# Designing a helical minibinder for an archaeal transcription elongation factor

This site asks a binder to cover nonpolar and aromatic side chains while accommodating the charged groups beside them. It lies on a transcription elongation factor from unclassified Candidatus Bathyarchaeota, where one helix mixes valines and tyrosines with aspartates, and nearby loops add leucines, prolines and lysine.

Target sequence, possibly one domain of the protein: MGRKRQKVVKIIKKKLPDQYLCPNCGMNTVGIVLHPNEGLARIICSNCSLKQQFPVPENTGPVDAYCIFVDKYYGAQEPPKQ

Starting binder, 66 residues with two helices facing the target: SPLDEEIRRIMRHMDGYARLMRMIREELRKSGGKDPELRSALMRVRRKYDGLRERLEELIREKANQ

Co-folded model of the target and the binder:
């Protein structure tokens, strides 16, 4: 009885990271929750409890939402330039 | 000075994107470099980083003119 030794191995495609670097505490504890029916993204750091919520464009992915978050985070830390 | 503070803020912002790019590149390495979603995300973050670098260069020129 001949047997095919090869199996179709599903390539486990790693989805975008579920945990992101927190710029406030430095731990990889930021989670991103997308609410597409509301057009919102929520950012929650489970280590330092940093939380933000902001509107996002349609079809915004987690990495793109994280980029918006870091843009806001670093933009808010310093006084405006003169 | 306010300009020096803005330069430092941009540099920290760029470091945040650099760390994100390293994370995405590591995930790509684990997937054999073929995940189109990760490749596209990496390119988008790189464009954001490059935009900040251009802004930093502009601020450095502005400082030199003070």
């Amino acid at each position: 009885m001949g047997r095919k030794r090869q199996k179709v191995v599903k390539i486990i495609k790693k989805k975008l990271p579920d945990q992101y670097l927190c710029p406030n505490c430095g731990m990889n504890t930021v989670g991103i929750v997308l609410h597409p029916n509301e057009g919102l993204a929520r950012i929650i750091c489970s280590n330092c409890s940093l939380k933000q919520q902001f509107p996002v464009p349609e079809n915004t992915g987690p990495v793109d939402a994280y980029c918006i978050f870091v843009d806001k985070y670093y933009g808010a830390q310093e006084p405006p330039k003169q | 000075s306010p300009l020096d503070e803005e330069i430092r803020r941009i540099m920290r912002h760029m470091d945040g994107y650099a760390r994100l790019m390293r994370m995405i590149r590591e995930e790509l390495r684990k997937s054999g470099g073929k995940d189109p979603e990760l490749r596209s995300a990496l390119m988008r973050v790189r464009r954001k980083y490059d935009g900040l670098r251009e802004r930093l260069e502009e601020l450095i020129r502005e400082k030199a003119n003070q």

All structures and outcomes here are computed predictions, not laboratory measurements. Each design is compared with the parent sequence, meaning the best so far, from which it is made.

## The target's loops and V63

R19->H ranks higher than the starting binder and is carried forward. Both side chains rest against target L21 from the binder's first helix, so the contacts do not explain the gain. A compact ring may simply suit this leucine better than a long, charged chain.

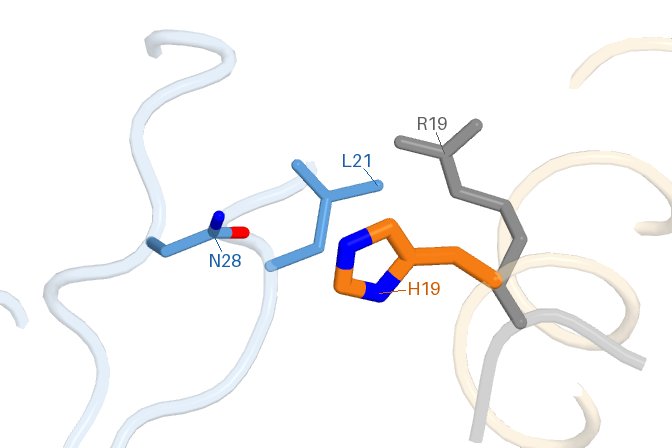
R19->H near target L21 and N28, with the old side chain gray, the new one orange and target residues blue. Each close-up shows one of several predicted models, with close polar atoms joined by dashes; the text goes by what most predictions agree on, which may be fewer bonds.

With I24->M + E62->M, the modelled interface improves, and both mutations join the parent sequence. Binder M24 keeps the isoleucine's contact with target V63, while position 62 has no stable partner before or after. The binder shifts, bringing its H19 against target Y20 and N28 and into a hydrogen bond with the Q19 backbone. Neither mutation can be credited alone.

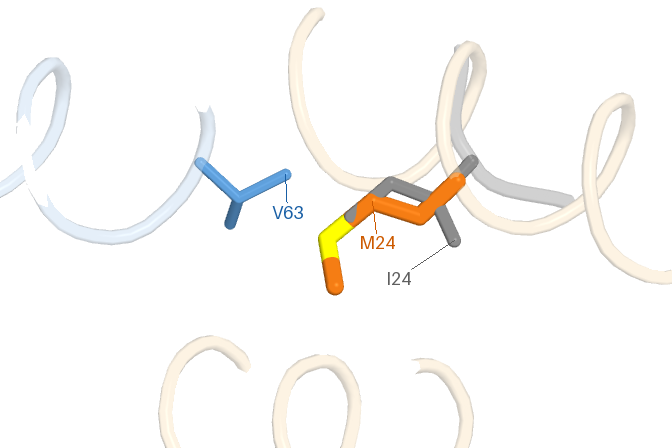
I24->M beside target V63.

## The face of the target helix

G16->R + L20->I is predicted to bind far more weakly and is dropped. Binder G16 only grazes target L21 and Y66, whereas arginine lies against L21 and Y74 and hydrogen-bonds to the latter. At binder position 20, isoleucine keeps target Y20 but loses V63 and Y66. The pose moves, and binder H19 gives up target Q19 and Y20. Arginine's bulk or isoleucine's branching could be displacing the helix.

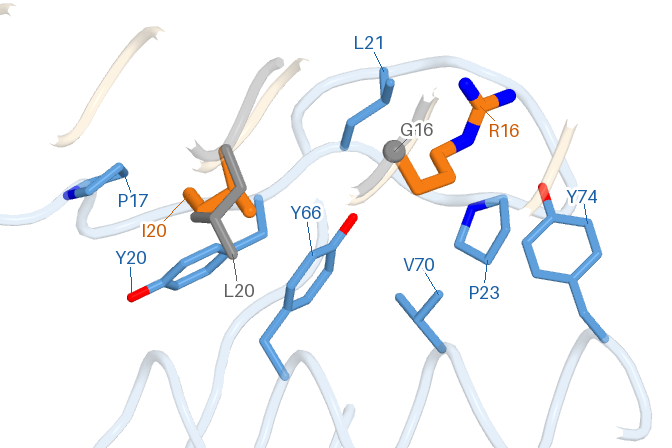
L20->I and G16->R among target P17, Y20, L21, P23, Y66, V70 and Y74, with the old binder laid onto the new pose.

The calculation strongly disfavors R12->N + L20->F + R44->G + K48->N. In the parent sequence, R12 meets target Y74, L20 sits among target Y20, V63 and Y66, and R44 and K48 form salt bridges with target D64 and D71. The variant cannot be placed reliably. Removing both bridging charges while enlarging a central side chain plausibly costs too much, though the effects cannot be separated.

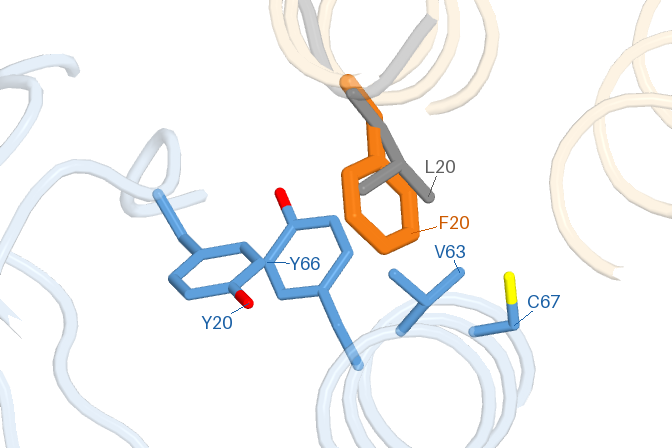
L20->F laid onto the earlier pose, with target Y20, V63, Y66 and C67.

H13->S + V45->A ranks far lower, and its position on the target is uncertain. Binder H13 touches target V70, D71, Y74 and A76 and hydrogen-bonds to D71, while binder V45 only brushes target V63 and C67. Serine is probably too short to replace the ring, although the alanine may contribute to the loss.

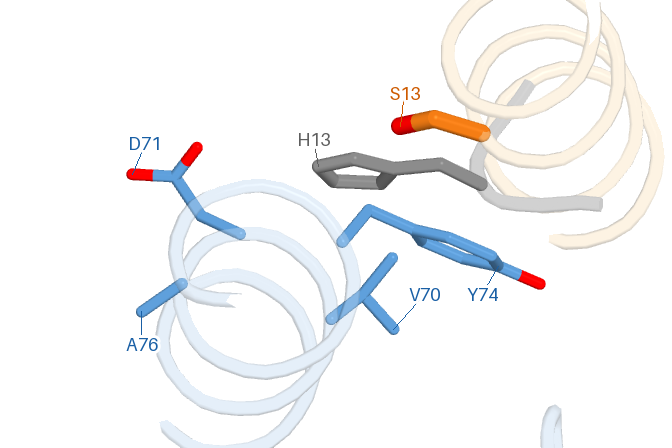
H13->S with target V70, D71, Y74 and A76.

G16->V is predicted to bind more tightly and enters the parent sequence. Where glycine hardly reaches the target, valine nestles against Y66, V70 and Y74, apparently filling a nonpolar gap. As the pose adjusts, binder Y17 gains a hydrogen bond to the target C67 backbone. Binder H19 trades its bond to target Q19 for one to N28 and leaves Y20, and binder H13 loses target V70.

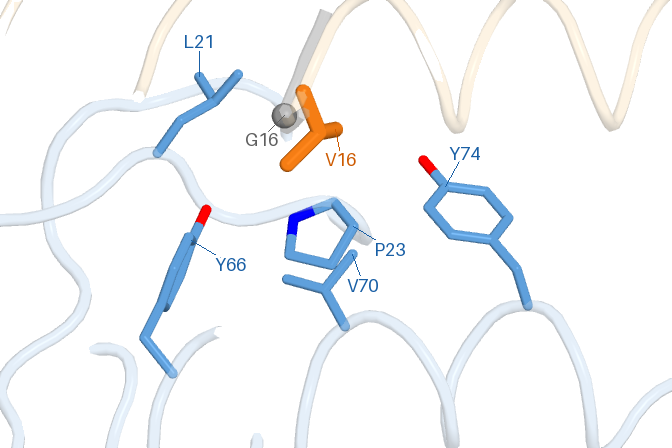
G16->V with target L21, P23, Y66, V70 and Y74.

The modelled interaction gets weaker with H13->E + V16->I, so the parent sequence stays. Isoleucine retains valine's partners and adds target L21 and P23. Glutamate, however, replaces histidine's hydrogen bond to target D71 with a nearby negative charge. Repulsion may outweigh the extra packing, which leaves isoleucine's own effect unknown.

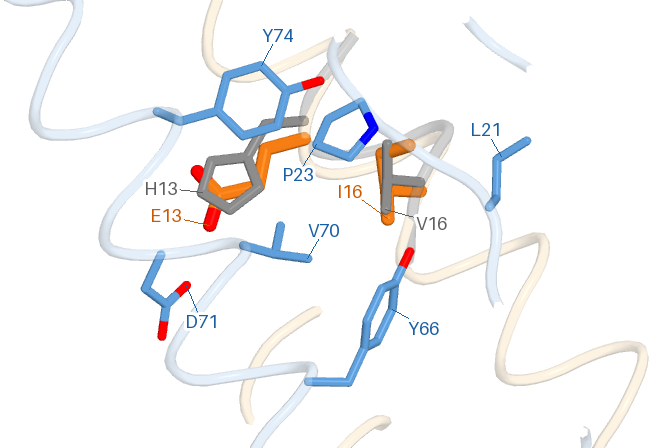
V16->I and H13->E with target L21, P23, Y66, V70, D71 and Y74.

R12->E + Y17->Q + L20->H + R44->P ranks far below the parent sequence and yields no trustworthy arrangement of the complex. It replaces the tyrosine that bonds to target C67 and D71, the leucine against target Y20 and Y66, and the arginines at target Y74 and D64. More polar side chains probably suit the nonpolar surface poorly, and proline may distort the binder's second helix.

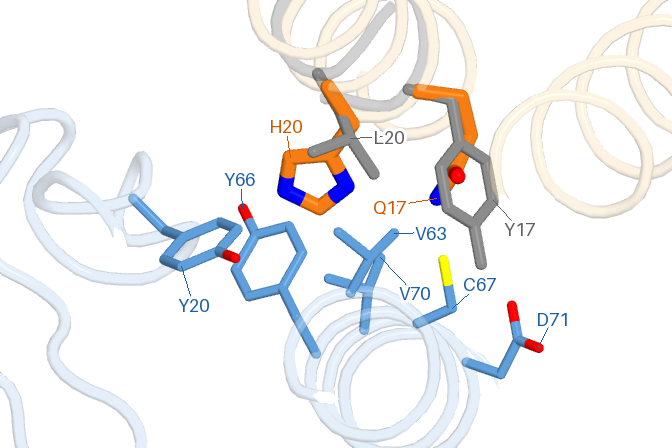
L20->H and Y17->Q laid onto the earlier pose, with target Y20, V63, Y66, C67, V70 and D71.

## The two ends of the site

R12->A leaves the ranking about where it was and is not adopted at this step. Alanine still touches target Y74, and binder L38 picks up target L16. The contact at binder position 12 therefore seems to need neither arginine's length nor its charge.

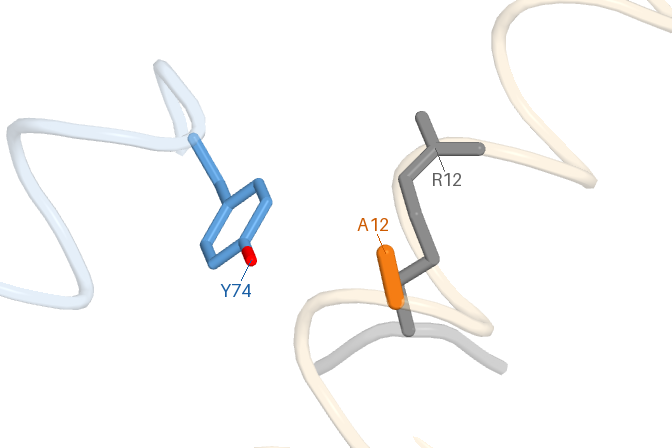
R12->A beside target Y74.

For M23->D, predicted binding is essentially unchanged, and methionine stays. In this parent sequence, M23 only skims target Q19 and Y20, and aspartate makes no lasting contact. There is apparently little to lose here in this pose, even when a charge replaces a nonpolar chain.

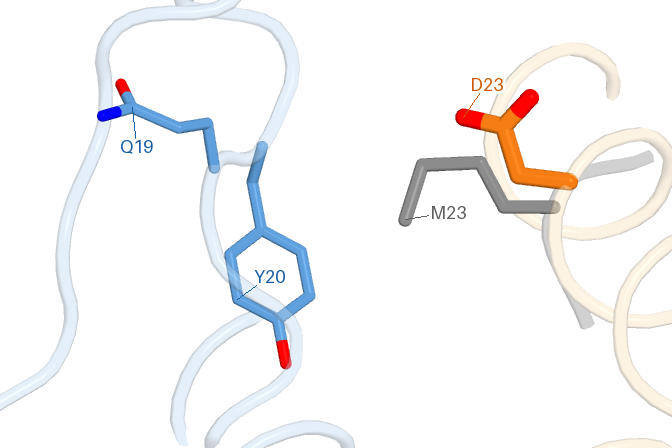
M23->D near target Q19 and Y20.

R12->A + M24->L + E26->R + A41->P is favored by the calculation and becomes the parent sequence. Binder L24 reaches target P17 as well as V63, and P41 on the second helix meets target V63, where alanine had no stable contact. Binder A12 remains against target Y74, and position 26 stays out of the interface. Closer nonpolar packing around target V63 is a reasonable explanation, but no single mutation is shown to cause the gain.

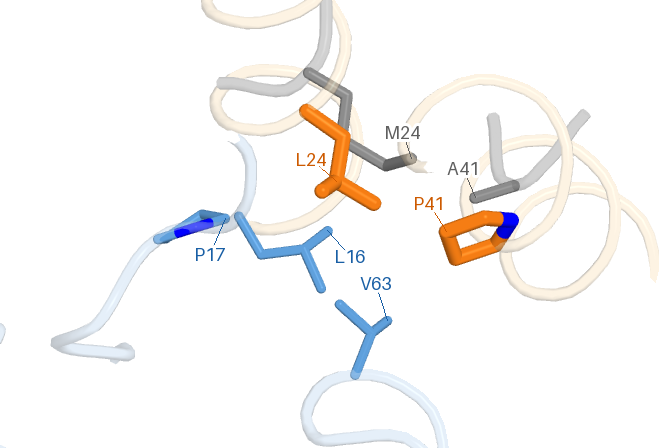
M24->L and A41->P with target L16, P17 and V63.

## Around target D64 and D71 and their nonpolar neighbors

The modelled interface deteriorates sharply with E6->Q + H13->D + M23->S + L24->F. In a shifted pose, binder D13 pairs with target K51 in place of histidine's partners, D71 and Y74. Binder S23 loses target P17 and Y20, F24 leaves target P17 and V63 for Q19, and position 6 remains uninvolved. Binder Y17 also loses its bond to the target C67 backbone. An acid at position 13 again looks ill suited to target D71, though the other changes may help move the binder.

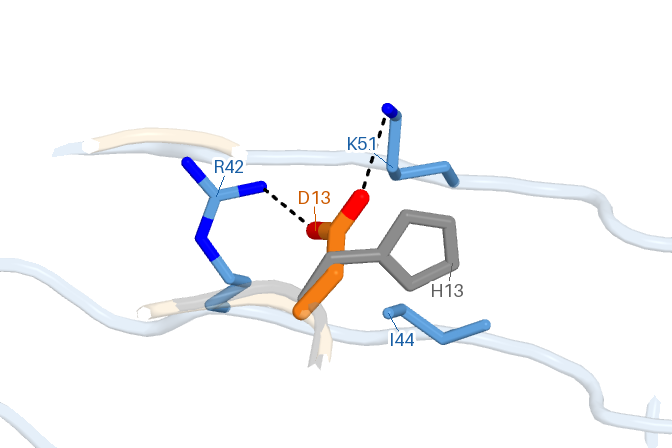
H13->D with target R42, I44 and K51, the old binder laid onto the new pose.

V16->A + R44->E is predicted to bind more weakly and is set aside. Alanine makes only glancing contact with target Y66, V70 and Y74, which valine covers, and glutamate forfeits the salt bridge to target D64. Either the reopened gap or the charge reversal could account for the decline.

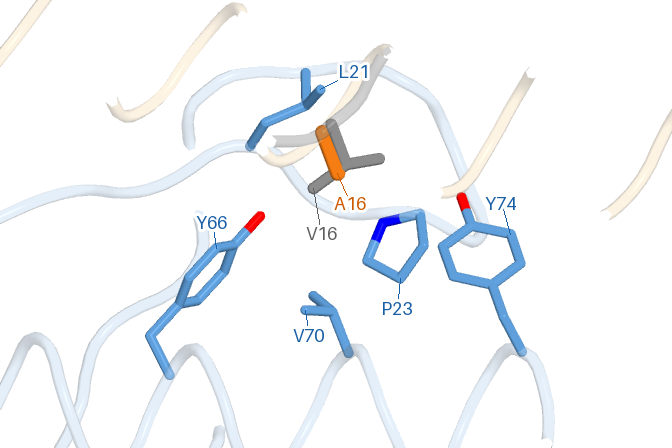
V16->A with target L21, P23, Y66, V70 and Y74.

M11->R + Y17->I + L24->I + E27->A ranks level with the parent sequence, which is retained. Binder I17 lacks tyrosine's hydrogen bonds and scarcely reaches target C67 and V70, while I24 keeps target V63 but loses P17. Binder positions 11 and 27 make little or no contact either way. New contacts, from binder H13 to target V70 and a salt bridge from binder E37 to target K15, may compensate. The tyrosine is thus replaceable in at least this setting.

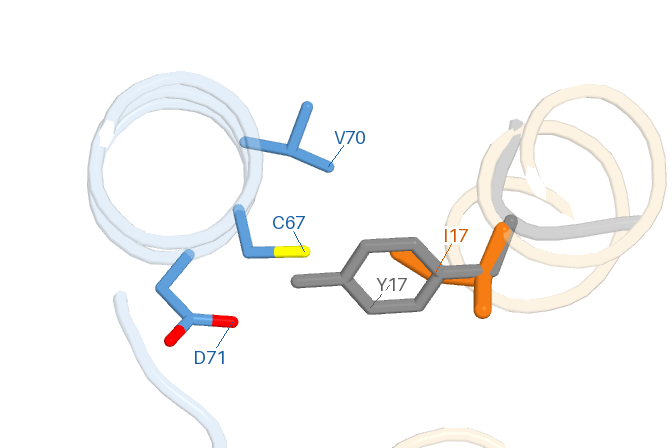
Y17->I with target C67, V70 and D71.

The calculation shows no clear preference for A12->K + P41->L, and neither mutation is kept. Lysine lies against target Y74 as alanine does, and leucine takes over proline's contact with target V63, although binder L24 loses target P17. Both mutated positions appear to accept side chains of quite different sizes.

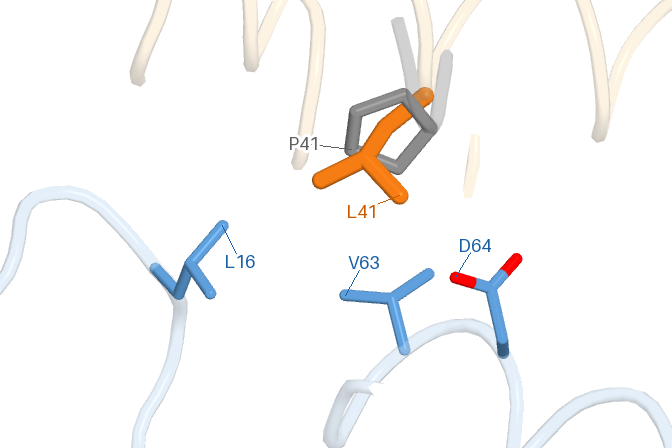
P41->L with target L16, V63 and D64.

## Target D71 and the K15 loop

With H13->Y + E27->R, the modelled interaction is about as strong as before, so the parent sequence stands. Tyrosine preserves the hydrogen bond to target D71 and the contact with Y74, and adds V70, suggesting that another ring bearing a donor can serve here. Binder R27 bonds to the backbone of target K14, K15 and L16 and lies along L16 and P17, where glutamate only grazes K15. These added contacts bring no evident net gain.

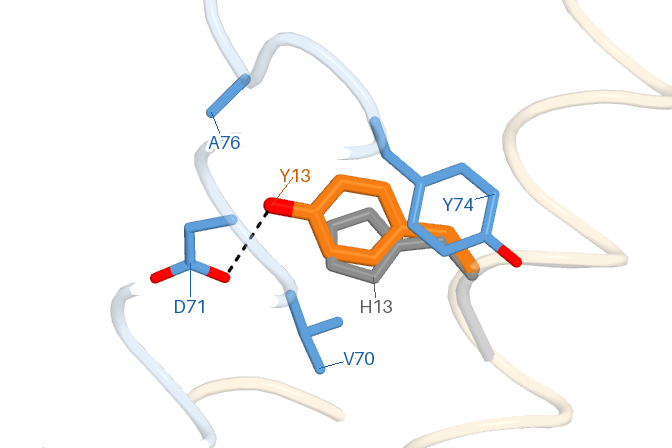
H13->Y with target V70, D71, Y74 and A76.

Y17->F + L38->F + P41->A + K48->E ranks lower. Binder F17 still covers target C67 and V70 but has no hydroxyl for hydrogen bonding, and E48 turns a salt bridge with target D71 into a meeting of like charges. Binder F38 extends from target K15 and L16 to K14 and P17, and A41 retains target V63. The lost polar pairing around target D71 probably outweighs the wider loop coverage.

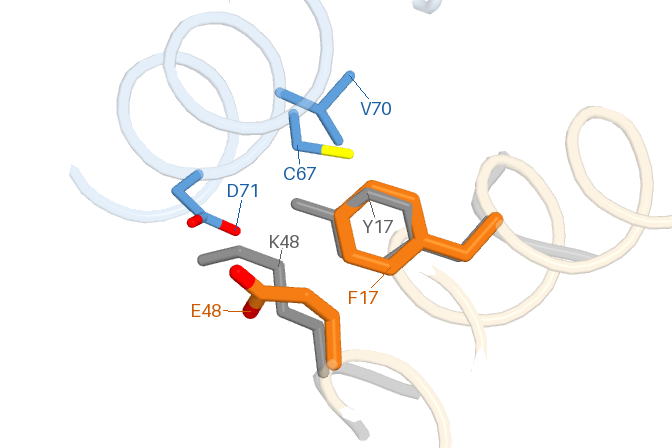
Y17->F and K48->E with target C67, V70 and D71.

Predicted binding is much weaker for Y17->E + L20->A + M23->I + D35->L. Binder E17 puts an acid near target D71, A20 keeps target Y66 but loses Y20, and I23 exchanges target P17 for V63. In the binder's loop, L35 cannot maintain the salt bridge to target K15. The binder moves, and its H13 loses target D71 while gaining a backbone hydrogen bond with Y74. Repulsion and reduced central packing are both plausible causes.

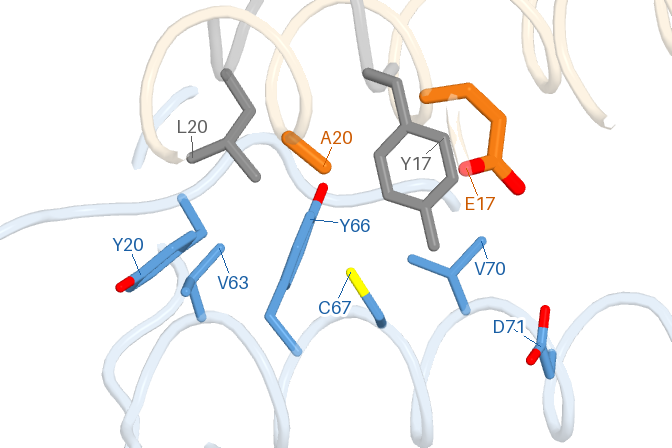
Y17->E and L20->A with target Y20, V63, Y66, C67, V70 and D71.

Y17->Q + E27->Q + P41->V + R44->K is disfavored by the calculation. Binder Q17 loses tyrosine's hydrogen bonds and most of its contact with target C67 and V70, and binder K48 slips off C67. Binder V41 and K44 preserve the interactions with target V63 and D64, while Q27 remains marginal. Position 17 shows the clearest loss, but isoleucine there was tolerated in another combination, so the accompanying mutations may matter.

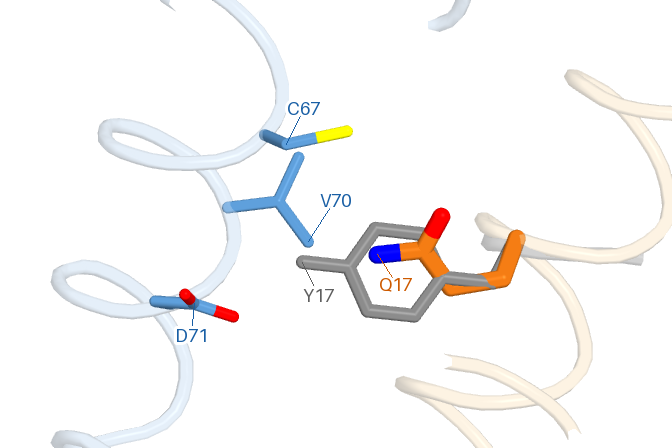
Y17->Q with target C67, V70 and D71.

## The whole interface

The best design comes from R12->A + M24->L + E26->R + A41->P. Relative to the start, it carries R12->A + G16->V + R19->H + I24->L + E26->R + A41->P + E62->M. It ranks far higher than the starting binder, and its interface is predicted with confidence.

Its sequence: SPLDEEIRRIMAHMDVYAHLMRMLRRELRKSGGKDPELRSPLMRVRRKYDGLRERLEELIRMKANQ

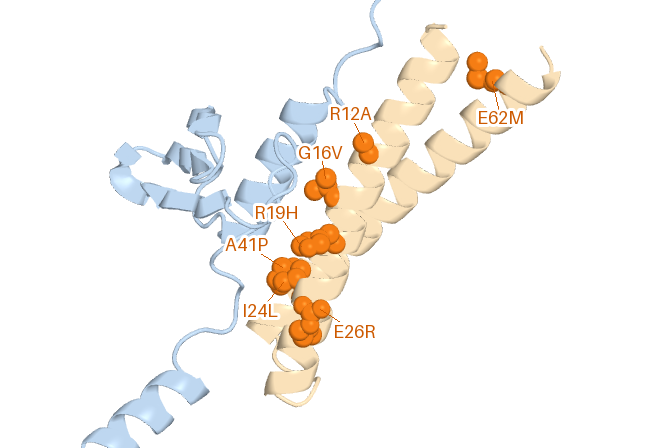
The final complex, with the target pale blue, the binder pale orange and side chains that differ from the start as orange spheres.

The predictions favor a first helix that lays moderately sized nonpolar side chains along the site: binder V16 against target Y66, V70 and Y74, binder L20 against target Y20 and Y66, and binder L24 against target P17 and V63. Valine at 16 and histidine at 19, beside target L21, have the firmest support, because each helps as a single mutation. Every design replacing binder L20 ranks far lower, though always with other mutations present.

Around this packing, the calculation favors partners for the target's charges. Target D71 is served by a hydrogen-bonding ring at binder position 13, histidine or tyrosine, together with K48 and usually Y17. Target D64 pairs with a positive side chain at binder position 44, and target K15 with binder D35. Binder positions 12 and 41 appear more tolerant, as does 23 where its contact is slight.

The changes to avoid, as judged from combined mutations, are acids at binder positions 13, 17, 44 and 48, a very short side chain at 13, and a tiny or long charged one at 16. Extra contacts with the target's loops do not reliably raise the ranking, so the predictions favor preserving the central packing and its polar partners first.